The target is a bacterial ribosomal subunit interface protein: MHIEVSTDNTIQGAEDVRRTVTEVLESKLAPLASRITRIEAHISDENADKGGAADKRCVLEARVRGREPVVVRHNDETVRSAIIEAGNKLRAALDREIGKLDDRN

The starting binder is a nanobody of 120 residues: ELQLVESGGGLVQAGGSLTVSCAASGDISGISIMGWSRQAPGKERELVAEIFSSGATDYADTVKGRFTISRDNAKNTLYLQMNSLKPEDTAMYYCAARQLSGGLQSSKHWGQGTQVTVSG

Structure prediction before any mutation:
């Protein structure tokens, strides 16, 4: 399972963010790792230009062997919370898609 | 430099349809996410739809079933087909793209917007 992480230029600590994403996704997706070829993670601050409340966004796009890709997103007050909950959403979405594949065999 | 130019906005009757377009030009390498946002007078800008490099799409609940995002990679053009338009859809519609620059960082690019006005 290959994980690519990008942050926009307003997110501080890009290497810490990459490490957090990798740890969270490897932990939550371990049972499905053989079915996933790639995950692209995009981390941004949707309110950085406006000076408002922090609105950290995590987008996860997973490419699944032999199926359409799955995308999920979550906004939260912190980068860590956005990553964790997006990871939960991704696991749930992948369980549904991969469950469909297993039913066909 | 990446440039985004919207077109196709205008005045349309409630219940009607309209397609807006966004042409990407200049340095188009590394575009990972493209999308549409809108801003009505006196309101905050809100996300309408996104399309990802994989082709996966995502929509705001307020437009699901009525709007369709698509892109033509040969023309580097993003589209938003808007059906069953309502006066509440009246807004300036902005094209946006996230572009990867040299590794792990991205930048967000906006077009200048195209006005969509829905009259009852």

The site lies mostly on the target's β-strands. The nanobody's CDR2 loop covers target Val59, Glu61, Pro69 and Val71, while CDR3 pairs with the target backbone at Thr7 and Asn9. Numbering runs sequentially along each chain, without an antibody scheme. All structures and binding effects here are computed estimates, and confirming them would take experiments.

Each trial changes the best design so far, called the reference. Substituted residues always belong to the binder, and the partners they touch belong to the target.

Trial 1 makes Ser54→Glu + Ser106→Tyr. Ser54 hydrogen-bonds to target Glu61 and rests against Pro69, while Ser106 pairs its backbone with Thr7 and Asn9. Computed binding goes down. No reliable pose emerges, though repulsion between the new glutamate and target Glu61 is a plausible cause.

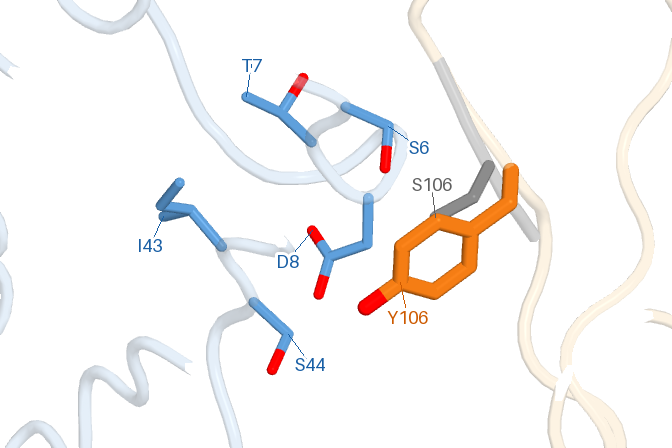
Ser106→Tyr near target Thr7, Asp8 and Ser44, with the old side chain gray, the new one orange and target residues blue. Each close-up shows one of several predicted models, with close polar atoms joined by dashes; the description keeps to bonds found in a majority of the models.

Trial 2 tries Ser53→Arg + Ser106→Ile, changing a serine that hydrogen-bonds to target Arg63 and the one paired with Thr7 and Asn9. The calculation disfavors the pair. The binder's placement is uncertain, so a charge conflict between its new arginine and target Arg63 is only a guess.

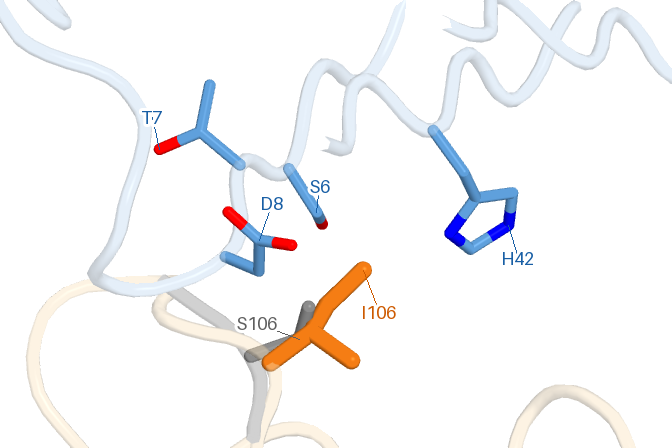
Ser106→Ile beside target Thr7, Asp8 and His42.

Trial 3 combines Ser54→Leu + Leu104→Pro. Ser54 contacts target Glu61 and Pro69; Leu104 bonds to the backbone of Thr7 and leans on Arg18. Computed binding goes up sharply, and both substitutions enter the reference.

Leu54 gives up the serine's side-chain hydrogen bond but extends its packing to target Glu40 and Arg63. The backbones of binder Ser53, Gly55 and Ala56 gain hydrogen bonds to Glu61, although binder Arg98 loses one to Ser44. Pro104 keeps the leucine's contacts. Leu54 may seat CDR2 around the target carboxylate while proline stiffens CDR3, but their contributions cannot be separated.

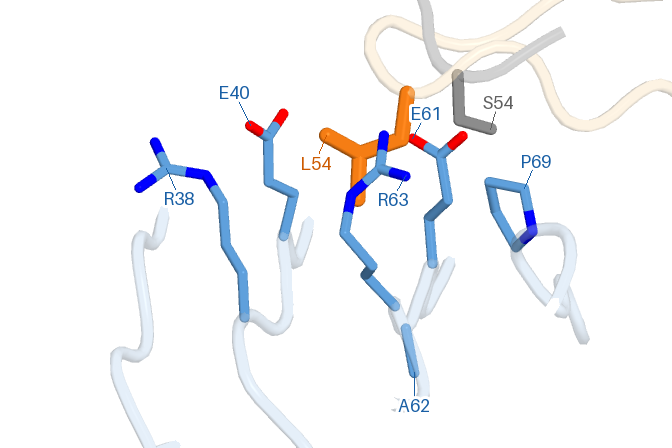
Ser54→Leu among target Glu40, Glu61, Arg63 and Pro69.

Trial 4 introduces Glu50→Tyr + Leu54→Val. Glu50 forms a salt bridge with target Arg57, and Leu54 lies against Glu40, Glu61, Arg63 and Pro69. This is predicted to impair binding severely. There is no dependable pose to inspect, but tyrosine lacks the bridge's charge, and valine may be too short to replace leucine.

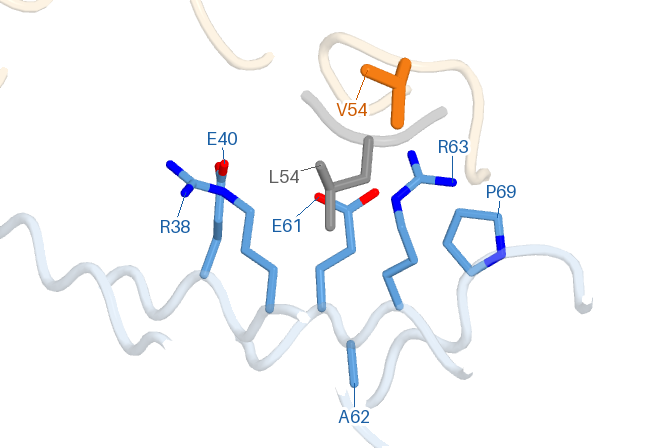
Leu54→Val, overlaid on the reference pose, near target Glu40, Glu61, Arg63 and Pro69.

In trial 5, Leu54→Ser + Arg98→Ser replaces that same leucine and an arginine that bridges to target Asp8 and Glu46 and contacts His42. Computed binding drops steeply. Ser54 touches only Glu61 and Pro69, Ser98 finds no stable partner, and binder Ser53 and Gly55 lose their backbone bonds to Glu61. Losses in both loops probably contribute.

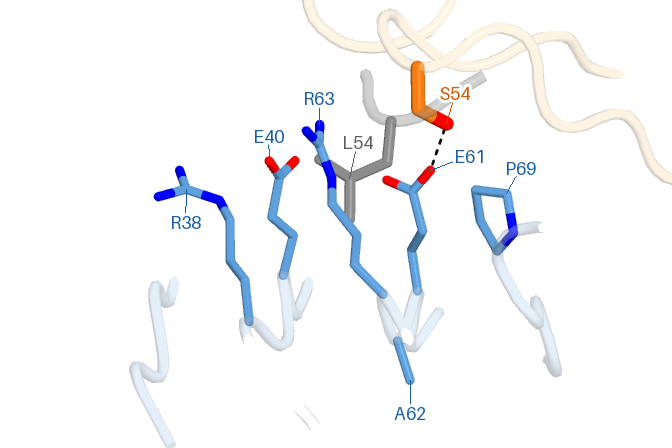
Leu54→Ser with target Glu40, Glu61, Arg63 and Pro69.

Trial 6 makes Phe52→Asp + Tyr59→Gln. Phe52 covers target Val59, Glu61 and Val71, whereas binder Tyr59 only grazes Arg73. The calculation strongly disfavors this variant and leaves its pose unresolved. An aspartate would likely suit neither the nonpolar valines nor the acidic Glu61.

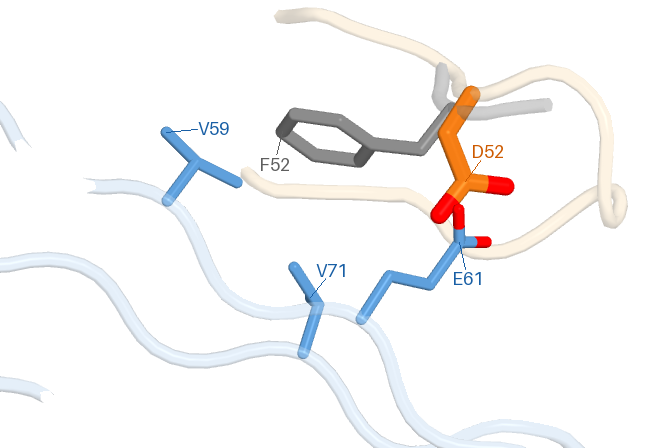
Phe52→Asp, overlaid on the reference pose, facing target Val59, Glu61 and Val71.

Trial 7 tests Asp58→Gln + Ser106→Tyr. Asp58 forms a salt bridge with target Arg73; in this reference, Ser106 hydrogen-bonds to Asp8 as well as pairing with Thr7 and Asn9. Predicted binding falls. Gln58 still reaches Arg73, but through a neutral hydrogen bond. Tyr106 lies against Thr7 and Asp8 while losing the bonds to Asp8 and Asn9, and binder Arg98 loses its Asp8 bridge. The added packing apparently cannot repay the polar losses.

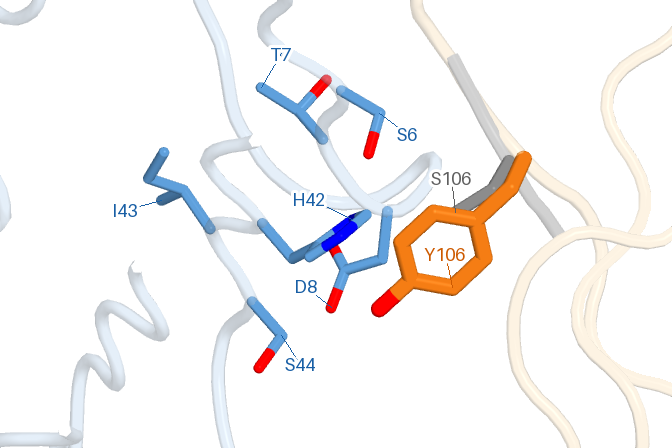
Ser106→Tyr alongside target Thr7, Asp8, His42 and Ser44.

Trial 8 pairs Phe52→Tyr + Leu54→Ser, altering the ring over the target valines and the leucine against Glu40, Glu61, Arg63 and Pro69. Computed binding goes far down. Tyr52 keeps the ring's contacts, but binder Ser53, Gly55 and Ala56 lose their backbone bonds to Glu61. Both returns to Ser54 erode this network, suggesting that leucine supports it.

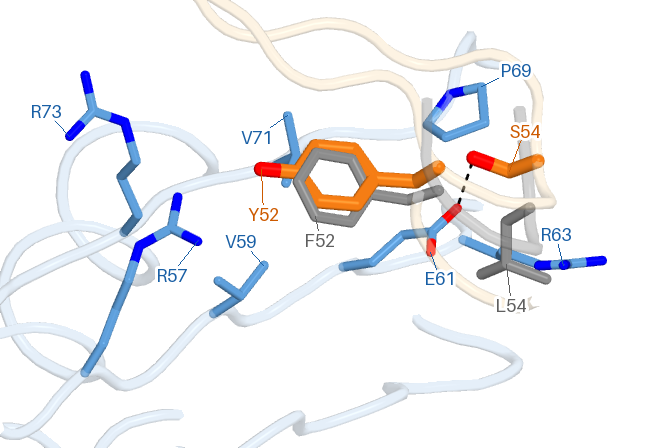
Phe52→Tyr + Leu54→Ser against target Val59, Glu61, Pro69 and Val71.

Trial 9 brings Phe52→His + Ser107→Leu. Phe52 sits on the target's valine patch, and Ser107 just brushes Asn9. The pair is predicted to impair binding greatly. No trustworthy pose results, though histidine may be too polar for that patch.

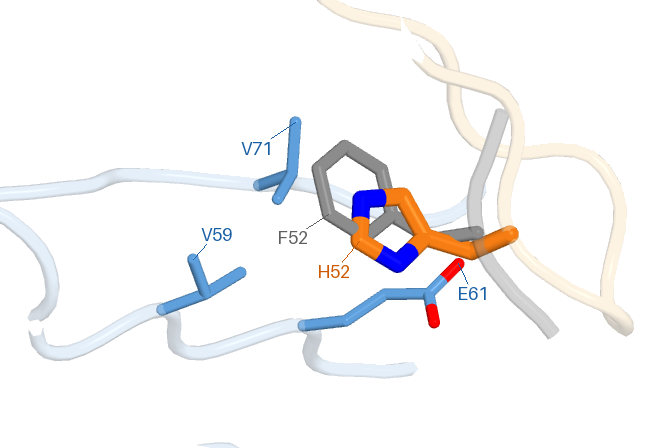
Phe52→His, overlaid on the reference pose, beside target Val59, Glu61 and Val71.

Trial 10 makes Arg98→Leu + Gln105→Val. Arg98 engages target Asp8, Glu46 and His42, and Gln105 rests on Asn9. Computed binding declines. Val105 still touches Asn9, and binder Ser106 gains a hydrogen bond to Thr7, but Leu98 makes no lasting contact. The missing salt bridges are the likeliest cost.

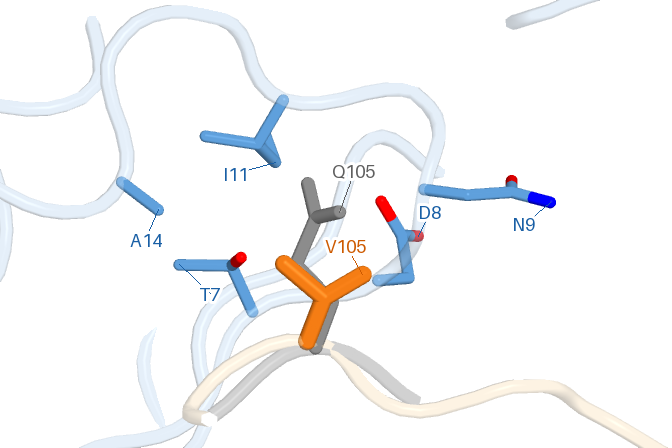
Gln105→Val near target Thr7, Asp8, Asn9 and Ile11.

Trial 11 uses Ile33→Thr + Leu54→Phe. Ile33, in CDR1, touches target His42, while Leu54 spans Glu40, Glu61, Arg63 and Pro69. The calculation disfavors the change. Phe54 additionally reaches Arg38 and Ala62, yet Thr33 lets go of His42 and binder Arg98 loses its Glu46 bridge. Broader contact in one place may not offset losses elsewhere.

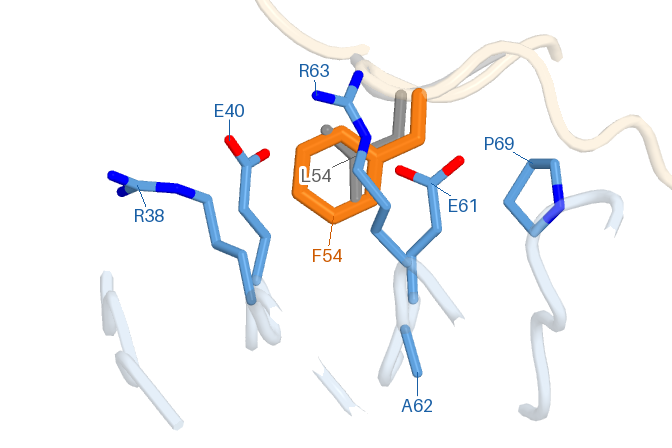
Leu54→Phe among target Arg38, Glu40, Glu61, Ala62, Arg63 and Pro69.

Trial 12 combines Phe52→Tyr + Ala56→Asp. Both original residues touch target Glu61 and Val71; Phe52 also meets Val59, and Ala56 meets Pro69. Predicted binding falls sharply. With no settled pose the cause is uncertain, but Asp56 would bring negative charge close to target Glu61.

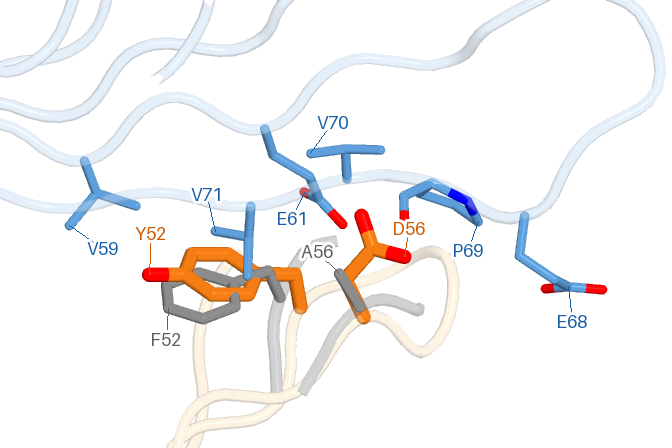
Phe52→Tyr + Ala56→Asp, overlaid on the reference pose, with target Val59, Glu61, Pro69 and Val71.

Trial 13 tries Gly55→Tyr + Gln105→His. Gly55 bonds through its backbone to target Glu61, and Gln105 lies against Asn9. The variant is heavily disfavored by the calculation. Tyr55 keeps the backbone bond and His105 hydrogen-bonds to Thr7, but binder Ser53 loses its hydrogen bond to Glu40, and binder Arg98 its Glu46 bridge and His42 packing. The new rings may shift the loops, perhaps because the CDR2 turn needs glycine's flexibility.

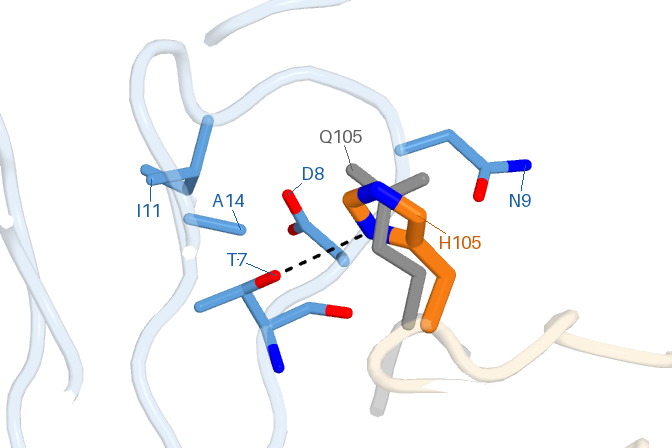
Gln105→His beside target Thr7, Asp8, Asn9 and Ile11.

Trial 14 makes Ser32→Ile + Gln105→Thr. Ser32 has no consistent partner, while Gln105 touches target Asn9. Computed binding goes up, and the reference takes on both substitutions. Ile32 now rests against His42, and Thr105 preserves the Asn9 contact. Extra nonpolar cover for the histidine ring is a plausible reason, though threonine may contribute too.

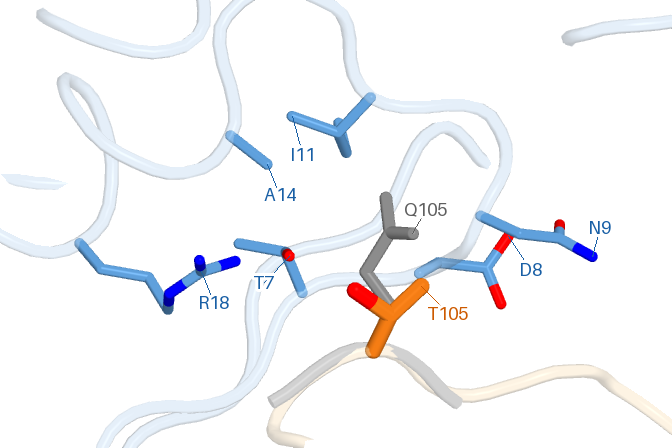
Gln105→Thr near target Thr7, Asn9, Ile11 and Arg18.

Trial 15 introduces Ala56→Tyr + Pro104→Glu. Ala56 bonds to target Glu61 and nestles against Pro69 and Val71; Pro104 pairs with Thr7 and touches Arg18. Computed binding drops a long way. Glu104 gains a salt bridge with Arg18, but Tyr56 retains only Val71. Binder Ser53 and Leu54 also lose contacts with Glu40, and binder Ile33 with His42. The tyrosine may crowd CDR2 out of position.

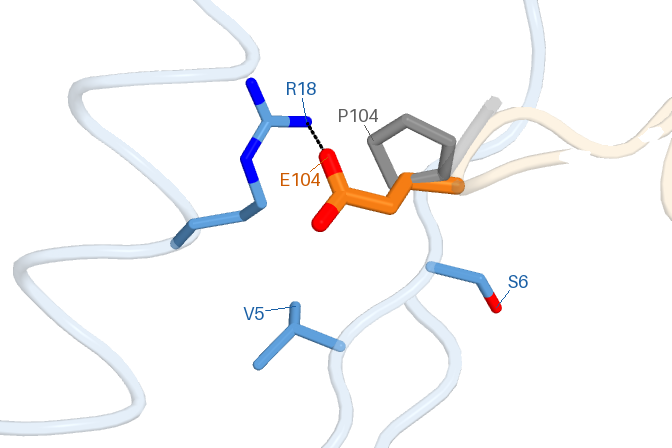
Pro104→Glu with target Val5, Ser6 and Arg18.

Trial 16 tests Ala56→Met + Pro104→Tyr, again replacing the alanine beside target Glu61 and the proline against Thr7 and Arg18. The calculation strongly disfavors it. Both new residues keep the old contacts, and binder Ser53 adds a hydrogen bond to Glu61, so the contacts do not explain the result. Bulk at binder position 56 or the loss of proline's rigidity could be responsible.

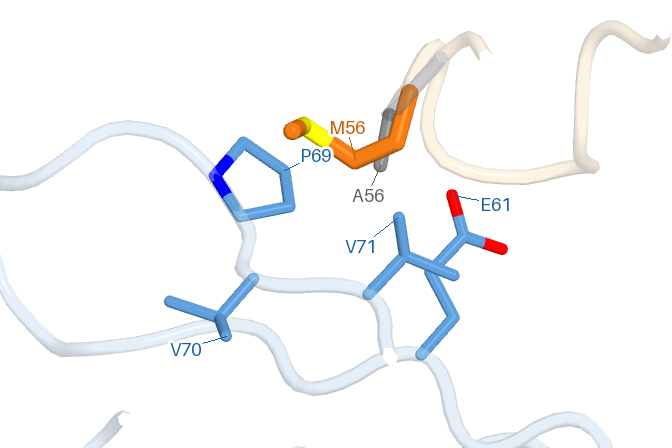
Ala56→Met against target Glu61, Pro69, Val70 and Val71.

The best design overall comes from trial 14 and carries Ser32→Ile + Ser54→Leu + Leu104→Pro + Gln105→Thr. Its interface is confidently modelled, and it is predicted to bind far better than the starting nanobody.

Its sequence is: ELQLVESGGGLVQAGGSLTVSCAASGDISGIIIMGWSRQAPGKERELVAEIFSLGATDYADTVKGRFTISRDNAKNTLYLQMNSLKPEDTAMYYCAARQLSGGPTSSKHWGQGTQVTVSG

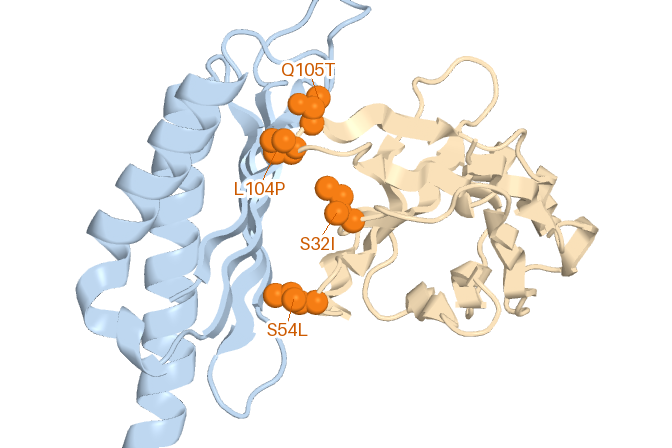
The whole final complex, with the target pale blue, the binder pale orange and side chains that differ from the start as orange spheres.

What does this target want from a binder? Because substitutions come in pairs, preferences at single positions remain inferences. The predictions favor a CDR2 whose backbone, from residues 53 to 56, hydrogen-bonds to target Glu61. Around it they favor the binder's nonpolar Phe52 ring over target Val59 and Val71, a leucine at 54, and small residues at 55 and 56. In CDR1, isoleucines at 32 and 33 cover target His42.

In CDR3, the favored arrangement pairs Pro104 and a small, polar Ser106 with the target backbone around Thr7, with Thr105 against Asn9. Complementary charges complete the modelled interface: binder Arg98 meets target Asp8 and Glu46, Glu50 meets target Arg57, and Asp58 meets target Arg73. Binder Lys108 and Glu44 also bridge to target Glu46 and Lys50, respectively, though no trial tests them.

The predictions argue against placing acids near target Glu61, making binder position 52 more polar, shortening Leu54, enlarging binder positions 55, 56 or 106, and neutralizing the tested salt bridges. They favor added packing that leaves the backbone hydrogen bonds and charge pairs intact.